The starting design is an antibody Fv modelled against an S26 family signal peptidase from Actinomycetota, possibly a single domain of that protein. Every structure and binding outcome here is a computer prediction, and none has been measured.

The target sequence: MRRMHFKAVELRGDSMAPTYNEGDWLLFIGLPANVKSLLGKVILIQRASGAGSDFLQIKRAIRIDGANIWVEGDNKESSTDSRSWGAISSDEIIGKLLFRYRKGPRR

The starting design: VH: QVELVQSGAEVKKPGESLKISCKGSGYTYGILILGWVRQAPGKGLEWMGIILIQAGDARYSPSFQGQVTISADKSISTAYLQWSSLKASDTAMYYCATIPRDPNGRNYWGQGTLVTVSS VL: DIALTQPASVSGSPGQSITISCTGTSSADIDWDWLSWYQQHPGKAPKLMIYDVSNRPSGVSNRFSGSKSGNTASLTISGLQAEDEADYYCSSYDYSIKNYVFGGGTKLTVL

Predicted starting complex, target first:
Amino acid sequence: MRRMHFKAVELRGDSMAPTYNEGDWLLFIGLPANVKSLLGKVILIQRASGAGSDFLQIKRAIRIDGANIWVEGDNKESSTDSRSWGAISSDEIIGKLLFRYRKGPRR
Amino acid sequence: QVELVQSGAEVKKPGESLKISCKGSGYTYGILILGWVRQAPGKGLEWMGIILIQAGDARYSPSFQGQVTISADKSISTAYLQWSSLKASDTAMYYCATIPRDPNGRNYWGQGTLVTVSS
Amino acid sequence: DIALTQPASVSGSPGQSITISCTGTSSADIDWDWLSWYQQHPGKAPKLMIYDVSNRPSGVSNRFSGSKSGNTASLTISGLQAEDEADYYCSSYDYSIKNYVFGGGTKLTVL
């Protein structure tokens, strides 16, 4: 299960608004070993304190220092992220965003 | 085993419509992302776009946006490439292929569909 | 609007090593971690030779190797053989267009 090649997720909440909005379907691809390539990219994470795939989160990698990644949601007011938890470990990264393949209902 | 089987060669005139197919078989995961690749005579490879078969959503390279339609029928594991009005410049070999992200590095290509558009 | 630039041609003699480069243009945002190389013989569908920069699919000779540095990936073919004569393409995802791209292709001639 851990080495999934592609993972499709429906975005819930608005921590990435307006870039990505609730109901959007996003496609992630499994992470290669090179963490440095994540800078500025949207990543799929599972925090060590979270439980199951229902607690997967989507953030942008803002700073990278070795295995420590500082992440933030694009909607700063609606995101709980590294500003609260500090940097995350590279072990908590599941994948890297390729694209939104379906817009959620807005209209 | 996994196969991608494309529809046969086509000889068409400018202005005619065309829909070609790529049927996948022999996989348990299904093909999540399938791409269409064009190769004009004597030219290089070009990604035209990709489609998530299970979702039916396509994404086009800028040069092909509005020029073709990529679609899928997931019930028969088939992707399609479609023109509403062919041009002579559409003469090319067209391949379907999986994106090479299988954990074992497996990558599958259809045999190609030659499309000839001439008056 | 080429996102990946390759030399148009390279050549080598049997037994030699050759390297084919693949360089991102300034307008492209290439995922270098996912860079693949394809070989195409005339009249045939392309074949994957390298994926994820440096990994060989099952059945691909260890004479083929890949690497990257900065904004450039390289395919190296050692012990060059006549059957290596083909066209070679690099390919990856380009975040600027949110789709996959090929390099312009390199014709390898074995002298």

Binder residues are called heavy or light and numbered sequentially along each chain. The heavy loops cover a hydrophobic stretch of the target's strands, formed by Phe6, Leu27, Ile29, Phe99 and Tyr101. Alongside, light Asp29 pairs with target Lys41, and light Asp31 and Asp33 with target Lys96. Each mutant is built on and compared with the baseline, the best design so far.

What happens with asparagine in place of light Tyr95, in CDR-L3? Computed binding goes down sharply. The tyrosine lies against target Lys41, and the mutant cannot be placed reliably on the target. A broad ring probably covers the lysine's carbon chain in a way a short amide cannot.

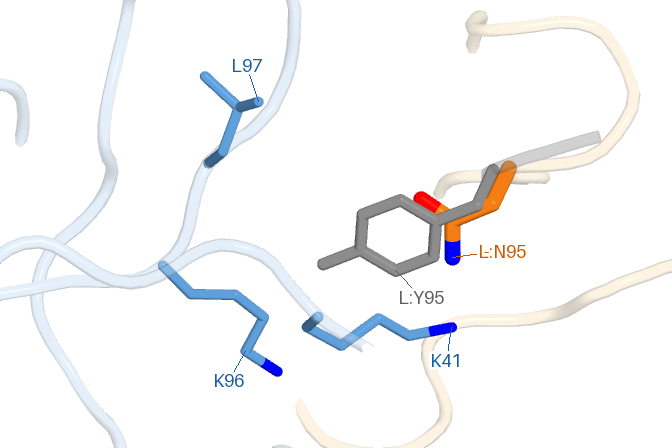
Asparagine in place of light Tyr95, overlaid on the earlier pose near target Lys41, Lys96 and Leu97, with the old side chain gray, the new one orange and the target blue. Throughout, dashed lines are the polar contacts of just the one model drawn; the description keeps to bonds found in a majority of the models.

How about valine in place of heavy Ile33, in CDR-H1? The mutant ranks better and becomes the baseline. Isoleucine touches target Phe6 and Leu27, while valine keeps only Phe6. Elsewhere, heavy Arg101 gains a hydrogen bond to the backbone of target Gly30, and light Asp33 settles against target Ser37, bonding to its backbone instead of its side chain. One carbon fewer may let the surrounding loops seat more comfortably.

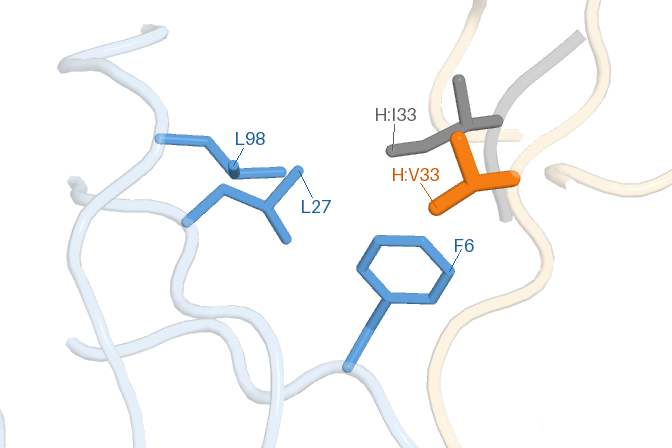
Valine in place of heavy Ile33, with target Phe6, Leu27 and Leu98.

What does glutamate in place of heavy Tyr108 do in CDR-H3? It is predicted to weaken binding greatly, leaving no dependable pose. The tyrosine has no lasting contact with the target, so contacts do not explain this. Perhaps it supports the loop's shape.

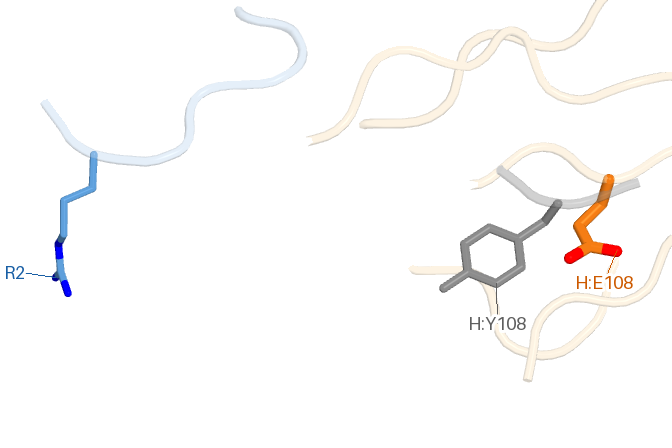
Glutamate in place of heavy Tyr108, with target Arg2.

And leucine in place of heavy Ala55, in CDR-H2? The modelled interface deteriorates badly. Alanine sits against target Tyr101 while its backbone hydrogen-bonds to target Arg102. With leucine the placement becomes uncertain, which suggests that so close an approach leaves little spare room.

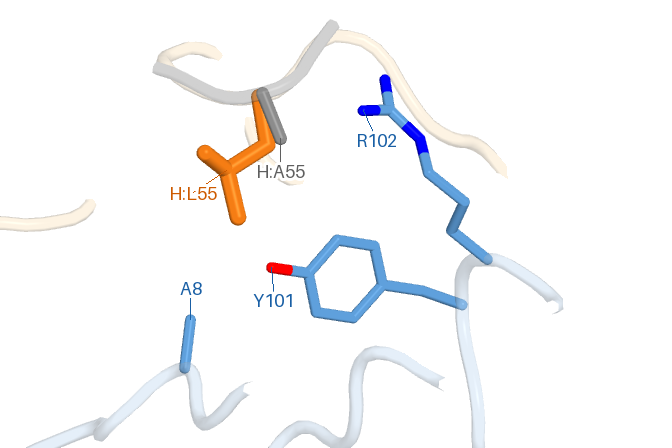
Leucine in place of heavy Ala55, with target Ala8, Tyr101 and Arg102.

How does CDR-H3 take tyrosine in place of heavy Arg101? This mutant ranks far worse. The arginine leans on target Ile29, hydrogen-bonds to the backbone of target Gly30 and Leu31, and uses its own backbone to bond with target His5. Tyrosine yields no trustworthy pose, plausibly because a rigid ring with one hydroxyl cannot match arginine's flexible reach and multiple hydrogen-bond donors.

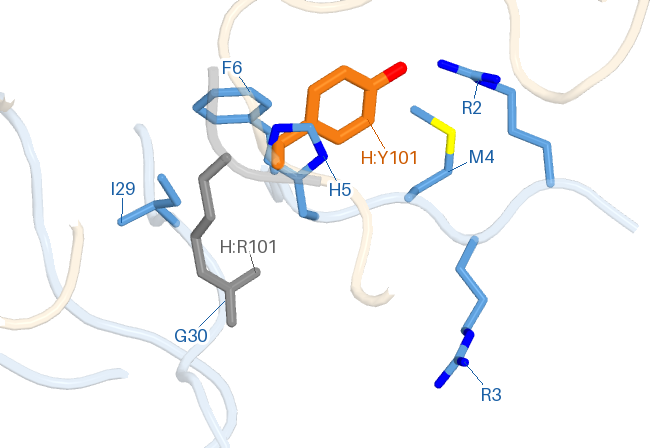
Tyrosine in place of heavy Arg101, overlaid on the earlier pose near target His5, Phe6, Ile29 and Gly30.

Back in CDR-L3, what of glutamine in place of light Tyr95? Computed binding falls steeply. The ring that rests on target Lys41 is gone, and the binder has no clear position. Glutamine is longer than asparagine, yet both fare poorly, so the flat aromatic surface seems to be what counts.

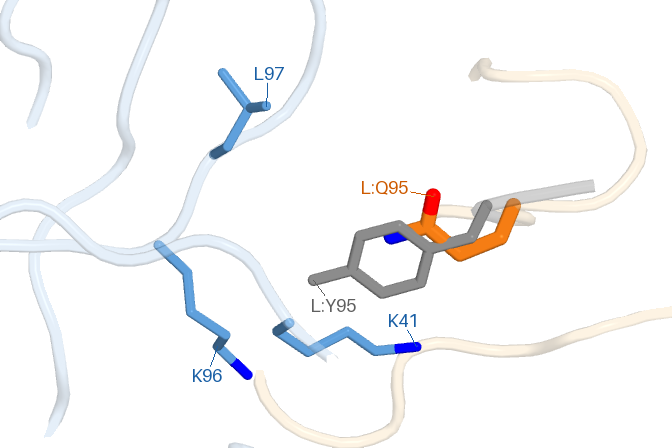
Glutamine in place of light Tyr95, overlaid on the earlier pose near target Lys41, Lys96 and Leu97.

Where does isoleucine in place of heavy Arg101 rank? Far below the baseline, with no convincing pose. Isoleucine could in principle meet target Ile29, but its side chain offers no hydrogen bonds to the backbone of target Gly30 and Leu31. Hydrophobic bulk alone appears insufficient here.

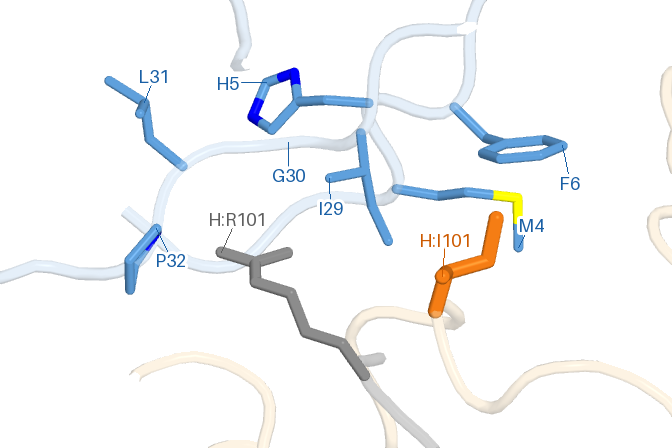
Isoleucine in place of heavy Arg101, with target His5, Ile29, Gly30 and Leu31.

What if three swaps come together: isoleucine in place of heavy Leu52 and alanine in place of heavy Asp57 in CDR-H2, plus asparagine in place of light Ser96 in CDR-L3? The modelled interface improves, and all three enter the baseline. Heavy Ile52 keeps target Leu27 and Tyr101 but lets go of Phe99. Heavy Ala57 stays on target Tyr101, giving up the salt bridge to target Arg102. Light position 96 has no steady contact either way.

Meanwhile heavy Ile31 reaches target Phe6, light Asp33 reaches target Val35, and light Tyr93 leaves target Phe99. No single swap can take the credit, but the salt bridge is evidently dispensable in this combination.

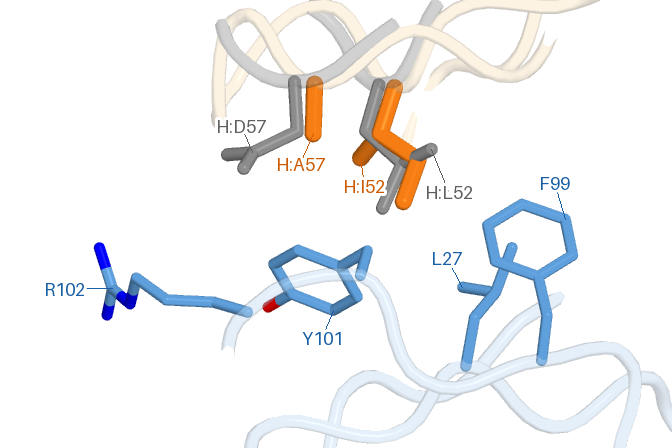
Isoleucine in place of heavy Leu52 and alanine in place of heavy Asp57, with target Leu27, Phe99, Tyr101 and Arg102.

What comes of combining asparagine in place of heavy Ile52, phenylalanine in place of heavy Arg101 and, in CDR-L1, phenylalanine in place of light Asp33? Predicted binding weakens greatly, and no reliable pose emerges. In the baseline, heavy Ile52 covers target Leu27 and Tyr101, and heavy Arg101 bonds to the backbone of target Leu31, though near the like charge of target Arg3. Light Asp33 pairs with target Lys96 and bonds to the backbone of target Lys36 and Ser37. Each swap removes chemistry that seems suited to its site, so the blame cannot be divided.

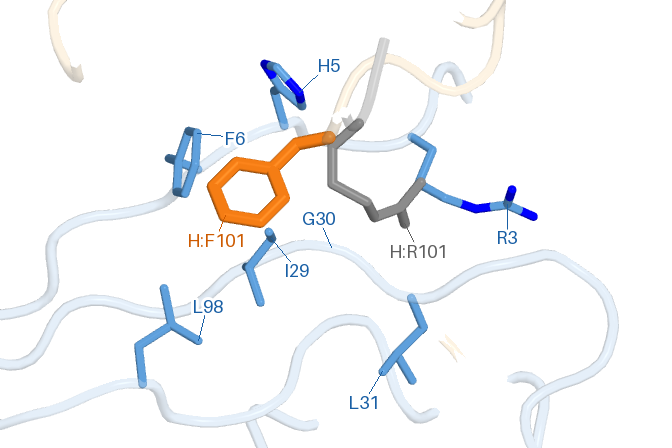
Phenylalanine in place of heavy Arg101, overlaid on the earlier pose near target Arg3, His5, Ile29 and Leu31.

How does glutamine in place of light Tyr93 fare in CDR-L3? It ranks far worse. Tyrosine both presses on target Leu98 and hydrogen-bonds to its backbone, whereas the mutant's position is unresolved. Glutamine can form hydrogen bonds too, but probably lacks the shape to do both jobs.

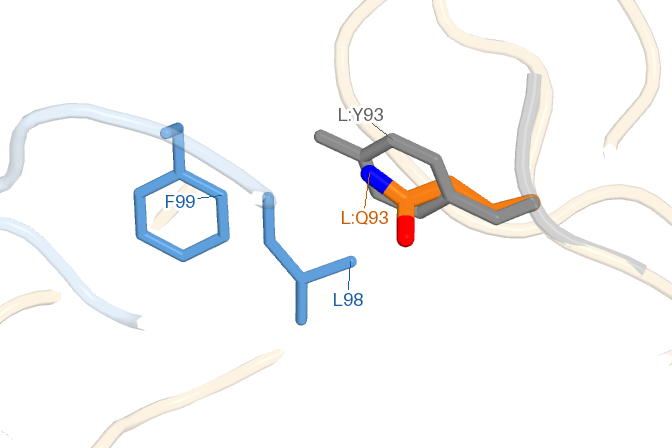
Glutamine in place of light Tyr93, overlaid on the earlier pose near target Leu98 and Phe99.

What about one swap in each heavy loop: serine in place of Tyr27, arginine in place of Ile50 and methionine in place of Arg101? Computed binding goes down a long way, and the binder sits differently. Heavy Tyr27 only grazes target His5, and the serine holds no contact. Heavy position 50 moves from target Phe99 to Phe6. Heavy Met101 also lands on target Phe6, without arginine's contacts to target His5, Ile29 and Leu31. These new contacts belong to a different pose, and the swaps' separate effects are unknown.

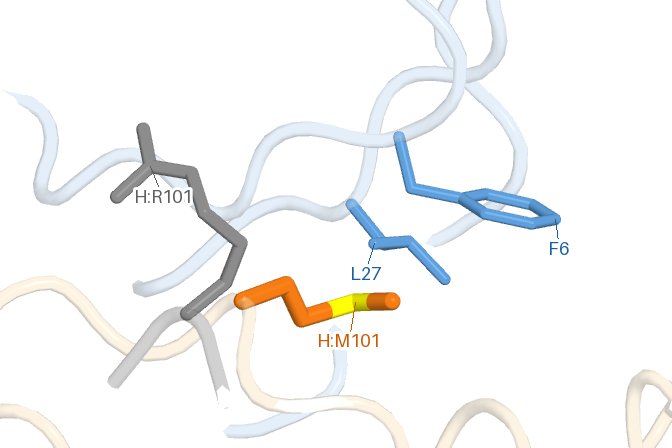
Methionine in place of heavy Arg101, with the old binder overlaid on the new pose near target Phe6 and Leu27.

What follows from serine in place of heavy Val33? The modelled interface deteriorates severely. Valine rests on target Phe6, while serine finds no steady partner and the pose changes. Taken with isoleucine, this suggests a position that prefers a compact but still hydrophobic side chain.

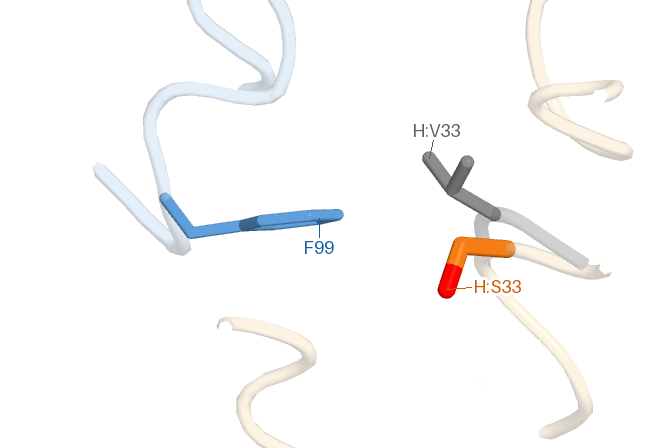
Serine in place of heavy Val33, with the old binder overlaid on the new pose near target Phe99.

And leucine in place of light Trp34, in CDR-L1? Computed binding goes up, and the swap joins the baseline. Tryptophan touches target Ile29, Pro32, Lys96 and Leu98, but leucine retains only Ile29. Light Asp33 also loses target Pro32, while heavy Tyr29 gains target His5. The local contacts do not explain the gain, though a smaller side chain may ease the overall fit.

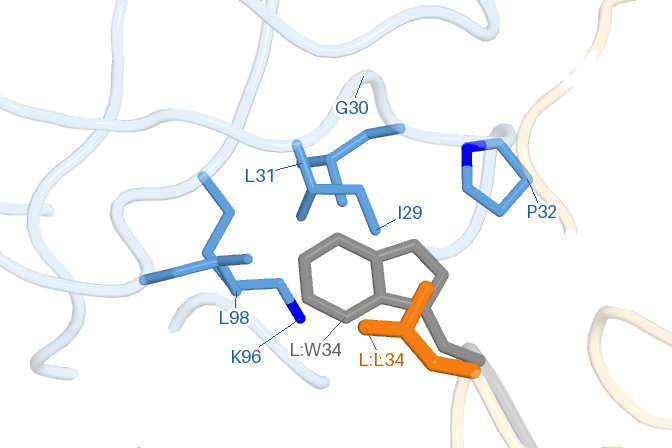
Leucine in place of light Trp34, with target Ile29, Pro32, Lys96 and Leu98.

Which way does proline in place of light Tyr93 move things? It is predicted to weaken binding. Proline still touches target Leu98 but makes no hydrogen bond to its backbone. Light Asp29 and Tyr95 both lose target Lys41, with Tyr95 shifting to target Leu98, and heavy Arg59 gains a bond to the backbone of target Arg100. As with glutamine, the likely loss is tyrosine's combination of ring and hydroxyl.

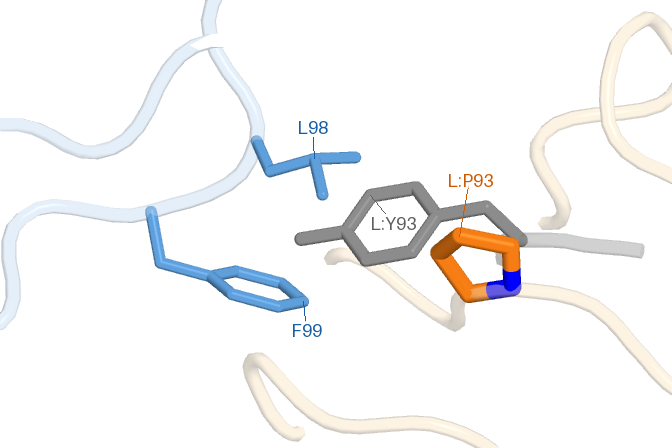
Proline in place of light Tyr93, with target Leu98 and Phe99.

How does tryptophan in place of heavy Ala57 compare? The mutant ranks worse. Tryptophan keeps alanine's contact with target Tyr101, adds a hydrogen bond to that residue's backbone and reaches target Phe99. At target His5, heavy Arg101 gains a backbone hydrogen bond while heavy Tyr29 loses its hold. The added contacts do not account for the decline, and the bulk may carry a cost in fit.

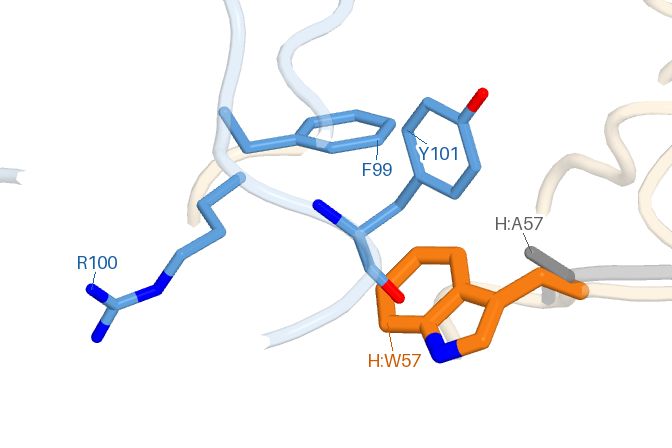
Tryptophan in place of heavy Ala57, with target Phe99, Arg100 and Tyr101.

What does threonine in place of heavy Ile50 do in CDR-H2? Computed binding drops heavily. Isoleucine lies against target Phe99, whereas threonine has no stable contact, and heavy Tyr29 and Arg101 both stop packing against target His5. A hydrophobic partner for Phe99 seems to matter, which also fits the earlier mutant carrying arginine here.

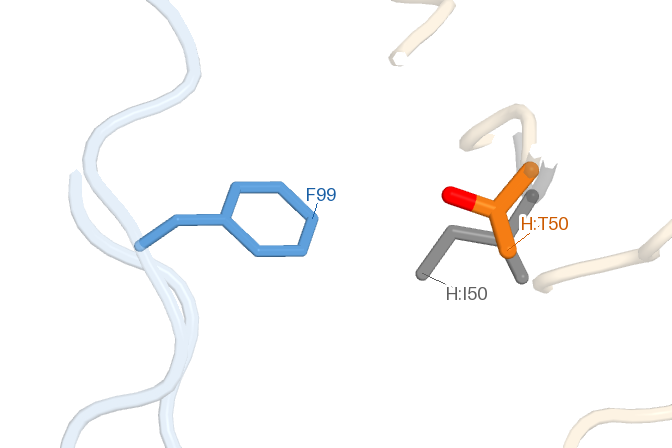
Threonine in place of heavy Ile50, with target Phe99.

The best design overall carries heavy Val33, Ile52 and Ala57 with light Leu34 and Asn96. It ranks far better than the start, and its interface is predicted with confidence.

Its sequence: VH: QVELVQSGAEVKKPGESLKISCKGSGYTYGILVLGWVRQAPGKGLEWMGIIIIQAGAARYSPSFQGQVTISADKSISTAYLQWSSLKASDTAMYYCATIPRDPNGRNYWGQGTLVTVSS VL: DIALTQPASVSGSPGQSITISCTGTSSADIDWDLLSWYQQHPGKAPKLMIYDVSNRPSGVSNRFSGSKSGNTASLTISGLQAEDEADYYCSSYDYNIKNYVFGGGTKLTVL

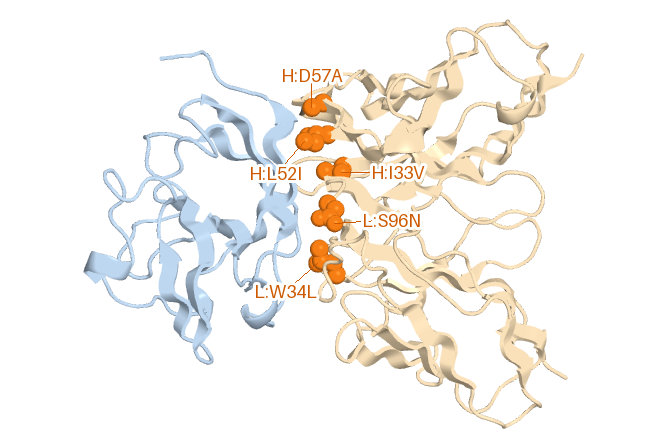
The whole final complex, with the target pale blue, the binder pale orange and the side chains that differ from the start as orange spheres.

So what does this target want? The predictions favor modest hydrophobic side chains over its strands: heavy Ile31, Val33 and Ile99 on target Phe6, heavy Ile50 on target Phe99, heavy Ile52, Ala55 and Ala57 around target Tyr101, and light Leu34 on target Ile29. They favor heavy Arg101 and light Tyr93, which combine packing with hydrogen bonds to the target's backbone, and the ring of light Tyr95 against target Lys41. Light Asp29, Asp31 and Asp33 complement target Lys41 and Lys96, although none is swapped alone.

The predictions disfavor polar residues at heavy 33 and 50, bulk at heavy 55 and 57, and replacing heavy Arg101 or either of those light tyrosines. They also warn against glutamate at heavy 108, even though the tyrosine there holds no steady contact. On this surface, a side chain that fits appears to be worth more than one that touches more.